Researcher: The target is a calcineurin-like phosphoesterase domain-containing protein from Eubacterium: MMKTITFAHLSDLHILKDYGNSMFKDMVGHMEKKPCEVLEGIAGWLRDNAGKLDFVLLTGDLVHEGGADEYCYLKMLLEEYFDGTPVCPVLGNHDRVAAFHEGYENSEPGTEPVYYAREFDGLQLIVLDSSVGCDATHHSGRFDEAQFVFLEKALEKKMPRGHIVAFHHPAFDEWADERVSAFGVEGSERLGEIISGKNVLALLSGHTHENINTTFYGVPAYTAESTAFGVAINEKGMYMTPAAGFNLCTVTDRTLRVETLSYPPNDQPITEPIPLEALGQMMKNA

The starting design is an 86-residue minibinder: KEALMQRVTDKINRFNKKSRDDPDVFTDQRADMLERFGQGLIAWLQGRIDKMSDEQFEAAAKDVVELFLIVQHRMVRIGRAEKAAQ

Predicted structure:
Amino acid sequence: MMKTITFAHLSDLHILKDYGNSMFKDMVGHMEKKPCEVLEGIAGWLRDNAGKLDFVLLTGDLVHEGGADEYCYLKMLLEEYFDGTPVCPVLGNHDRVAAFHEGYENSEPGTEPVYYAREFDGLQLIVLDSSVGCDATHHSGRFDEAQFVFLEKALEKKMPRGHIVAFHHPAFDEWADERVSAFGVEGSERLGEIISGKNVLALLSGHTHENINTTFYGVPAYTAESTAFGVAINEKGMYMTPAAGFNLCTVTDRTLRVETLSYPPNDQPITEPIPLEALGQMMKNA
Amino acid sequence: KEALMQRVTDKINRFNKKSRDDPDVFTDQRADMLERFGQGLIAWLQGRIDKMSDEQFEAAAKDVVELFLIVQHRMVRIGRAEKAAQ
């Protein structure tokens, strides 16, 4: 029997040292907790409640904006908060590839997209970079040809636990409606054809700042909430909220379990505690 | 900056028209809400064009388009869910 693999799926961290000129600051006013403080709180919760994580997956929008210094800052935070746990970053539409290479990887700045595969005890995590070609007015995600070739090749590998494919922009099969496809990854049909029947346990994404649980070409697909902020809509309009969330994921053999969690947790007691010894006696007498 | 401002405005207006022309998904109330939101974003960005560097303005424009797309996407889903319940 293979051991359980446990990992956290976090997304849309929007880390920034100084929000002074960001629209984010103008729109939300004074946040009580900065994105880095929320991230610290989530990491603390995971240490206290989830046991040892095999890895942490970050599905993009790692920093809100900026350069290599912001990625250096991010790496310092991740090393502190996740203390020796492998971190698997994905780039999103707010991320800058050259700055990531320089600040996060401590290498020469370059334009090479960030995609790779890693193995965790018979599970293959395949990371793709959907941020290719994103700019101020081109929001949708893309994969260049090299990444499609990489994905096809990676999926040929026989993995006892199967594969997980992660990228920032979610895959939608509604390309006829531009209002949906402008928010997702381009080339979703090709992606779907490649992954179909290839023992892919899930597609894991972010970008929407929501928990979306769906299927795509027969494959479970999940987006995580942002660890920084939520967006709400009511009869008065749109506003930003301090809502934050993440997914706690476990793989047992070839079964993936995804627990969608909010931070801070909604766990205020509505009863006095009942000691477990007393509860056992009550149930025995019922 | 002016060219980027125009591209943002045109994109938001085009999407608003698409939603207005889709009454099965967008009630008049939701189309009105999306249009007002889009115009508010446009006005916000226009008001900062002279207060930002080119790089800052590009980042702000990116945020404006992203927020609009988030709200639009969620409104599409709400409208489709309402239609399916009929």

Where do they meet?

Modeller: Binder helix 3 crosses a site combining polar residues such as His94, His139 and Glu210 with hydrophobic ones such as Phe183, Ile233 and Met238. Helix 1 meets the target's Ala136, Thr137, Glu178 and Arg179, and helix 2 its Met23, Glu235 and Met238. All structures and binding changes here are computed, and none is confirmed by measurement.

Researcher: Does E58Y make the binder bind better?

Modeller: No, predicted binding stays about the same. Glu58 in helix 3 only grazes target Ala136, whereas tyrosine rests against Asp135 and Ala136 and hydrogen-bonds to the latter's backbone. The added contacts bring no evident benefit, so the start remains our template, the best design so far.

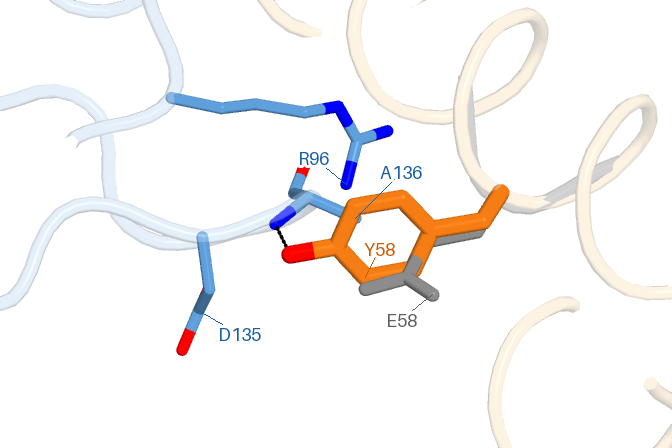
E58Y beside target Arg96, Asp135 and Ala136, with the old side chain gray, the new one orange and target residues blue. Here and below, any dashes link polar atoms that lie close in one sampled model; the text goes by what most predictions agree on, which may be fewer bonds.

Researcher: Would Q56W+V65I+M75L+R80H be a gain or a loss?

Modeller: A predicted loss, so the template stands. Along helix 3, Trp56 gains target Met23, Glu65 and Gly66, Ile65 reaches His139, and Leu75 reaches Ile233. But His80 gives up arginine's salt bridges to target Glu174 and Asp177, and helix 1 loses contacts with Glu178 and Arg179. Those losses may outweigh the new packing, though no single substitution can be blamed.

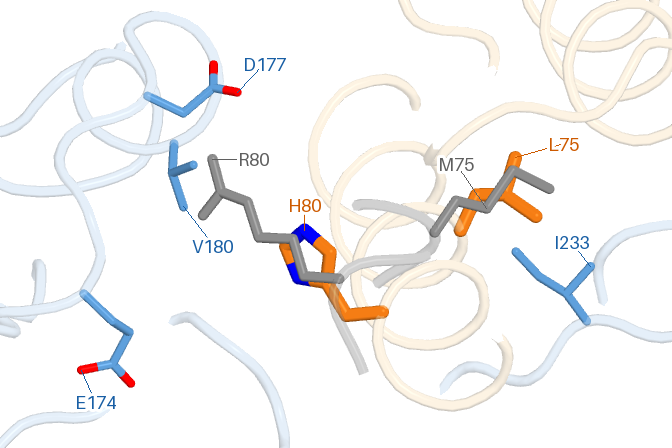
R80H and M75L with target Glu174, Asp177, Val180 and Ile233.

Researcher: Does L67Y raise, lower or preserve binding?

Modeller: It is predicted to preserve it. This helix 3 position keeps target Met238 and adds Met240. Binder His73 gains target Phe172 while Leu69 loses Phe183, perhaps an even trade. Leucine stays.

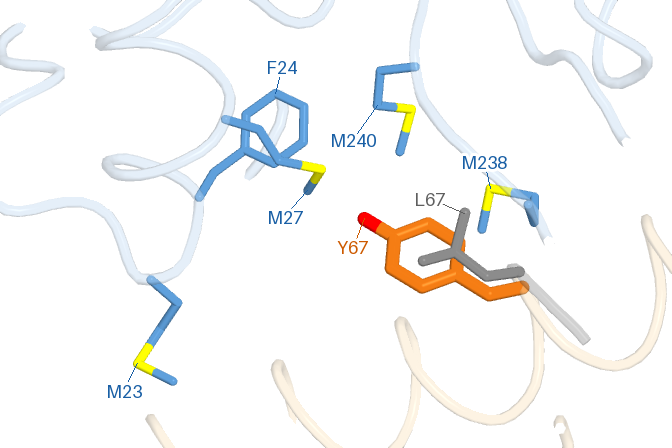
L67Y with target Met23, Phe24, Met27, Met238 and Met240.

Researcher: Your verdict on A61K: tighter, looser or the same?

Modeller: Far looser, by prediction, and it is dropped. Ala61 in helix 3 only brushes target Ala136, and with lysine the binder cannot be placed reliably. A long, charged side chain may not fit there, but there are no dependable contacts to show why.

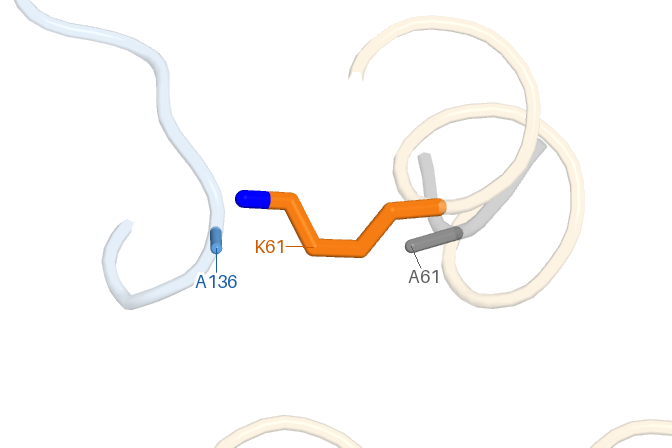
A61K with target Ala136.

Researcher: Does H73F bring stronger binding than the template's?

Modeller: Yes, stronger binding is predicted. His73 in helix 3 leans on target Val180, while phenylalanine also engages Phe172, Phe183 and Ile212. A nonpolar ring probably suits this hydrophobic patch better than the smaller, polar histidine. Binder Arg7 also gains target Thr137, and Ile70 gains Thr208. This mutant becomes the template.

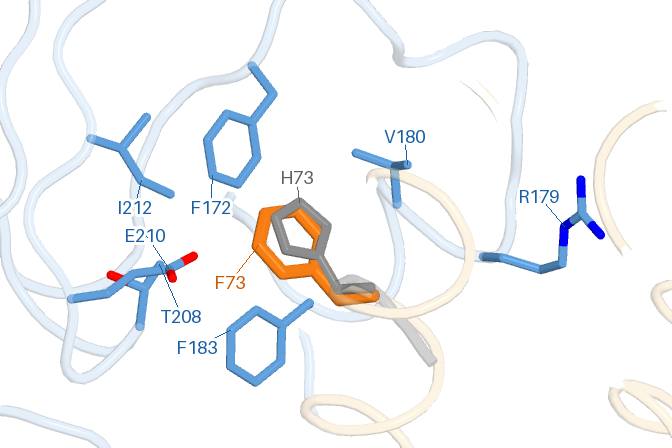
H73F among target Phe172, Val180, Phe183, Ile212 and neighbours.

Researcher: Does F26I+R77F improve binding?

Modeller: No, modelled binding is about level, and neither is kept. Binder loop position 26 skims target Arg179 either way. In helix 3, Phe77 trades arginine's salt bridge with target Glu210 for packing against Phe172 and Val180, and binder Arg80 loses its bridge to Glu174. Hydrophobic contact may just offset the lost charge pairing.

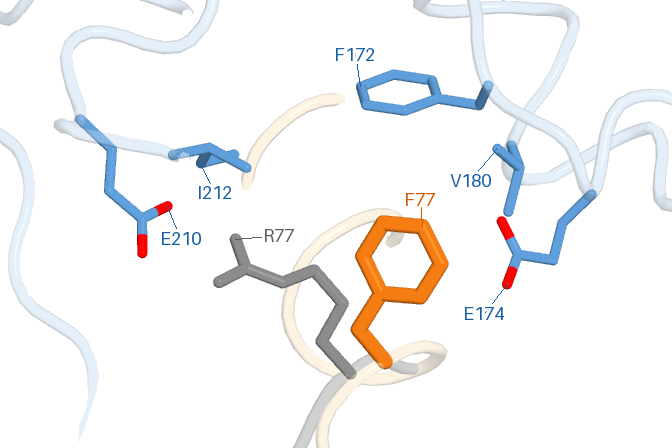
R77F with target Phe172, Glu174, Val180, Glu210 and Ile212.

Researcher: Is F15Y+Q72N a gain or a loss?

Modeller: A computed loss, so both are discarded. Phe15 in helix 1 covers target Glu178, Arg179 and Ala182, but tyrosine retains only Arg179. Asn72 in helix 3 touches Arg179 as glutamine does. Despite a new salt bridge from binder Lys18 to Glu178, helix 3 sheds packing against target Met238, Thr208 and Asp177. Poorer seating is plausible, and either substitution could cause it.

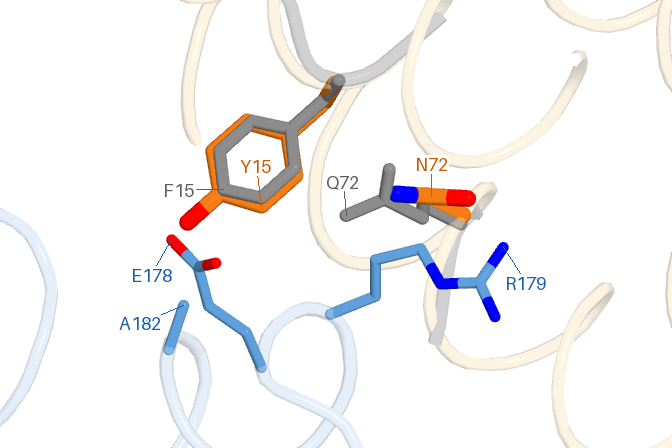
F15Y and Q72N with target Glu178, Arg179 and Ala182.

Researcher: Tell me whether L4F+R7K raises, lowers or preserves binding.

Modeller: Preserves it, in the prediction. In helix 1, Phe4 adds target Thr137 to leucine's contact with Ala136, and Lys7 meets Thr137 as arginine does. Packing elsewhere against target Met23 and Phe183 recedes, possibly cancelling the addition. The template is unchanged.

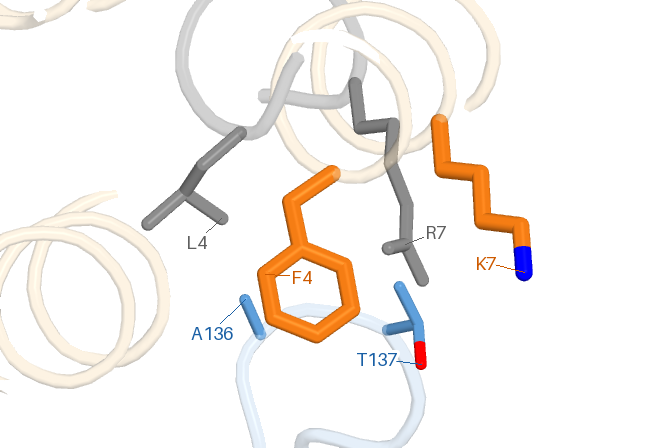
L4F and R7K with target Ala136 and Thr137.

Researcher: Tighter, looser or the same for A60M+L69I?

Modeller: Looser, as modelled, so neither helix 3 substitution stays. Met60 reaches target Met23, where alanine has no stable contact, but binder Val64 loses Met23 and Ile70 loses Thr208. Ile69 keeps leucine's partners, target His139, Ala182 and Phe183. Its branching near the backbone might shift the helix, though the pair leaves the cause open.

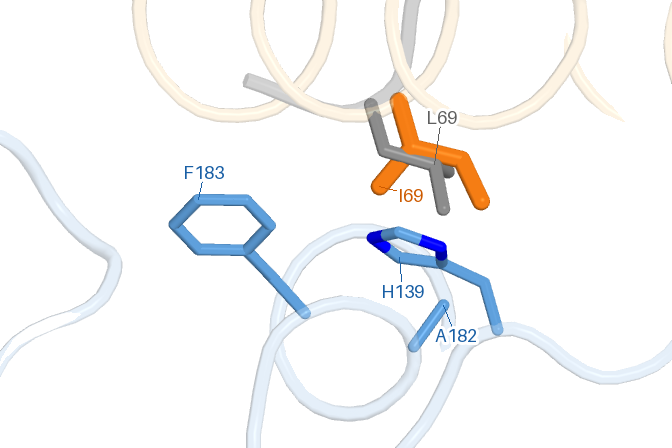
L69I with target His139, Ala182 and Phe183.

Researcher: Does F26L+A60H bind more strongly than the template?

Modeller: No, predicted binding roughly matches, and the template holds. Leu26 in the loop remains at the fringe of target Arg179. His60 picks up target Met23 as binder Val64 lets go, which looks like one contact replacing another.

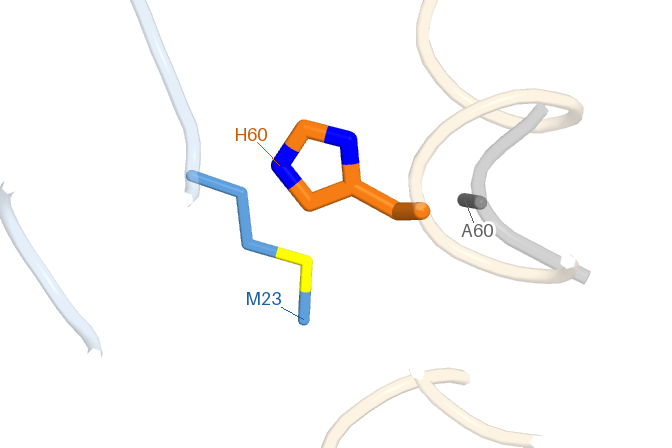
A60H with target Met23.

Researcher: Does F73Y make binding better?

Modeller: No, it is expected to stay about the same. Tyrosine keeps target Phe172, Val180 and Phe183 but loses Ile212, and some packing elsewhere against Met23 and Met238 goes. The patch seems to tolerate the hydroxyl without rewarding it. Phe73 stays.

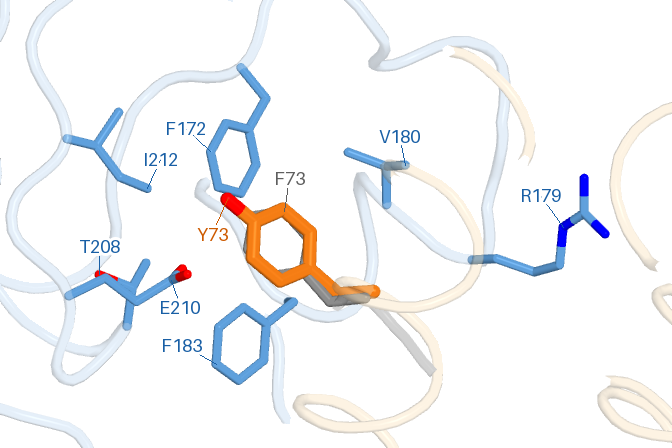
F73Y among target Phe172, Val180, Phe183, Ile212 and neighbours.

Researcher: Would F26I+I70M be a gain or a loss?

Modeller: A predicted gain, and both enter the template. Ile70 in helix 3 contacts target Phe183 and Thr208, while methionine contacts Phe183, His209 and Val231, perhaps because its flexible chain fits the surface better. Ile26 still hardly reaches target Arg179, so Met70 is the likelier contributor, but no mutant isolates it.

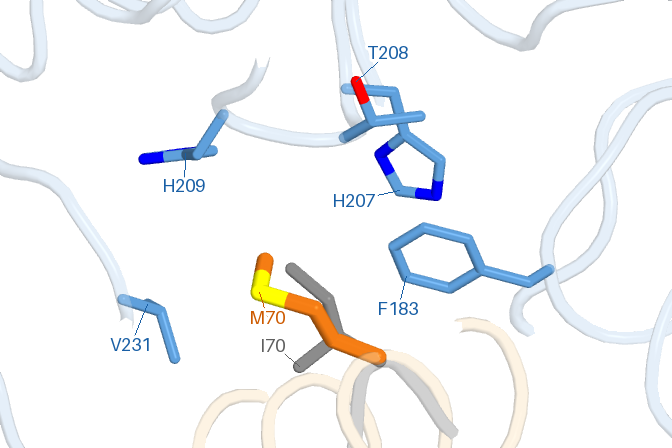
I70M with target Phe183, His207, Thr208, His209 and Val231.

Researcher: Does K18L+R36E+V65F+R80Y raise, lower or preserve binding?

Modeller: It raises predicted binding, and this mutant becomes the template. Leu18 in helix 1 keeps target Glu178 but leaves Arg179, while position 36 in helix 2 has no lasting contact either way. In helix 3, Phe65 lies against target Thr137 and His139, where valine only grazes Ala136. Tyr80 replaces arginine's salt bridges with a hydrogen bond to target Asp177, still resting against it, and removes a positive charge near Arg179. Added packing and reduced repulsion may both help, but the credit cannot be divided.

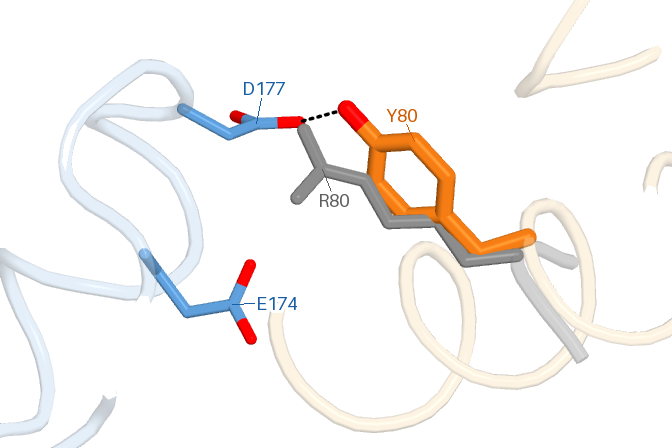
R80Y with target Glu174 and Asp177.

Researcher: And V71F: tighter, looser or the same?

Modeller: About the same, as computed, so valine stays. Val71 in helix 3 already touches target Ile233 and Met238, and the ring adds only Gly237. The smaller hydrophobic side chain appears sufficient.

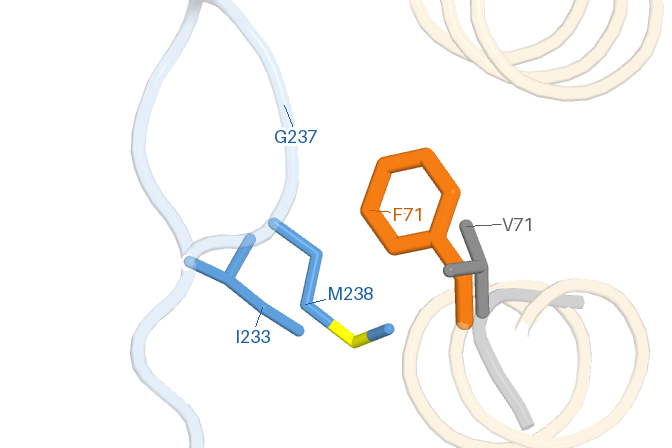
V71F with target Ile233, Gly237 and Met238.

Researcher: Does F65Y give stronger binding than the template?

Modeller: No, the two are predicted to bind about equally. Either ring sits against target Thr137 and His139, and the hydroxyl finds no new partner. Phe65 is retained.

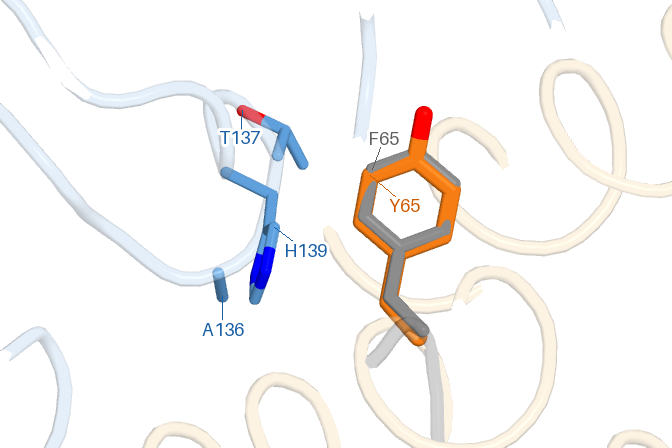
F65Y with target Ala136, Thr137 and His139.

Researcher: Which design is best overall?

Modeller: The one carrying K18L+F26I+R36E+V65F+I70M+H73F+R80Y, which has a confidently modelled interface and is predicted to bind far better than the start: KEALMQRVTDKINRFNKLSRDDPDVITDQRADMLEEFGQGLIAWLQGRIDKMSDEQFEAAAKDVFELFLMVQFRMVRIGYAEKAAQ

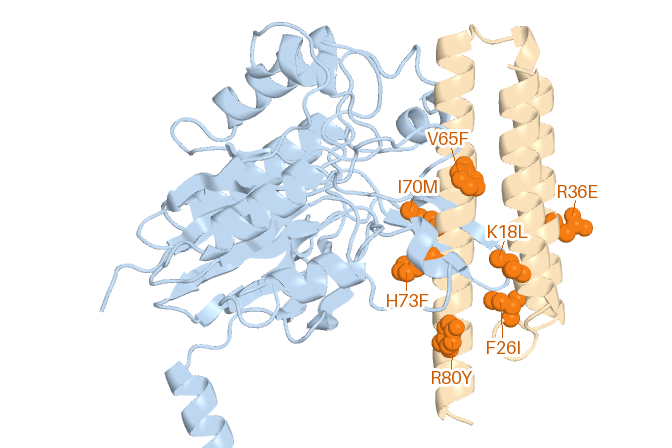
The final complex, with the target pale blue, the binder pale orange and side chains that differ from the start as orange spheres.

Researcher: What does this target want from a binder?

Modeller: The predictions favor a hydrophobic face on helix 3 supported by polar contacts. The clearest preference is phenylalanine or tyrosine at 73, against target Phe172, Val180 and Phe183. Favored only within combinations are methionine at 70 by target Phe183 and Val231, an aromatic ring at 65 by Thr137 and His139, and tyrosine at 80 by Asp177.

Binder Leu67 and Val71 cover target Met238, with no predicted benefit from larger rings. Binder Lys62 and Glu66 hydrogen-bond around target Asn93 and His94, Arg74 and Arg77 pair with target Glu210, and Arg14 and Asp22 pair with target Glu178 and Arg179, though of these polar residues only Arg77 is ever varied.

The predictions argue most strongly against lysine at 61, and also against F15Y+Q72N, A60M+L69I and Q56W+V65I+M75L+R80H as groups. They favor filling the hydrophobic patch around target Phe183 while keeping the surrounding contacts, since extra contact elsewhere often brings nothing.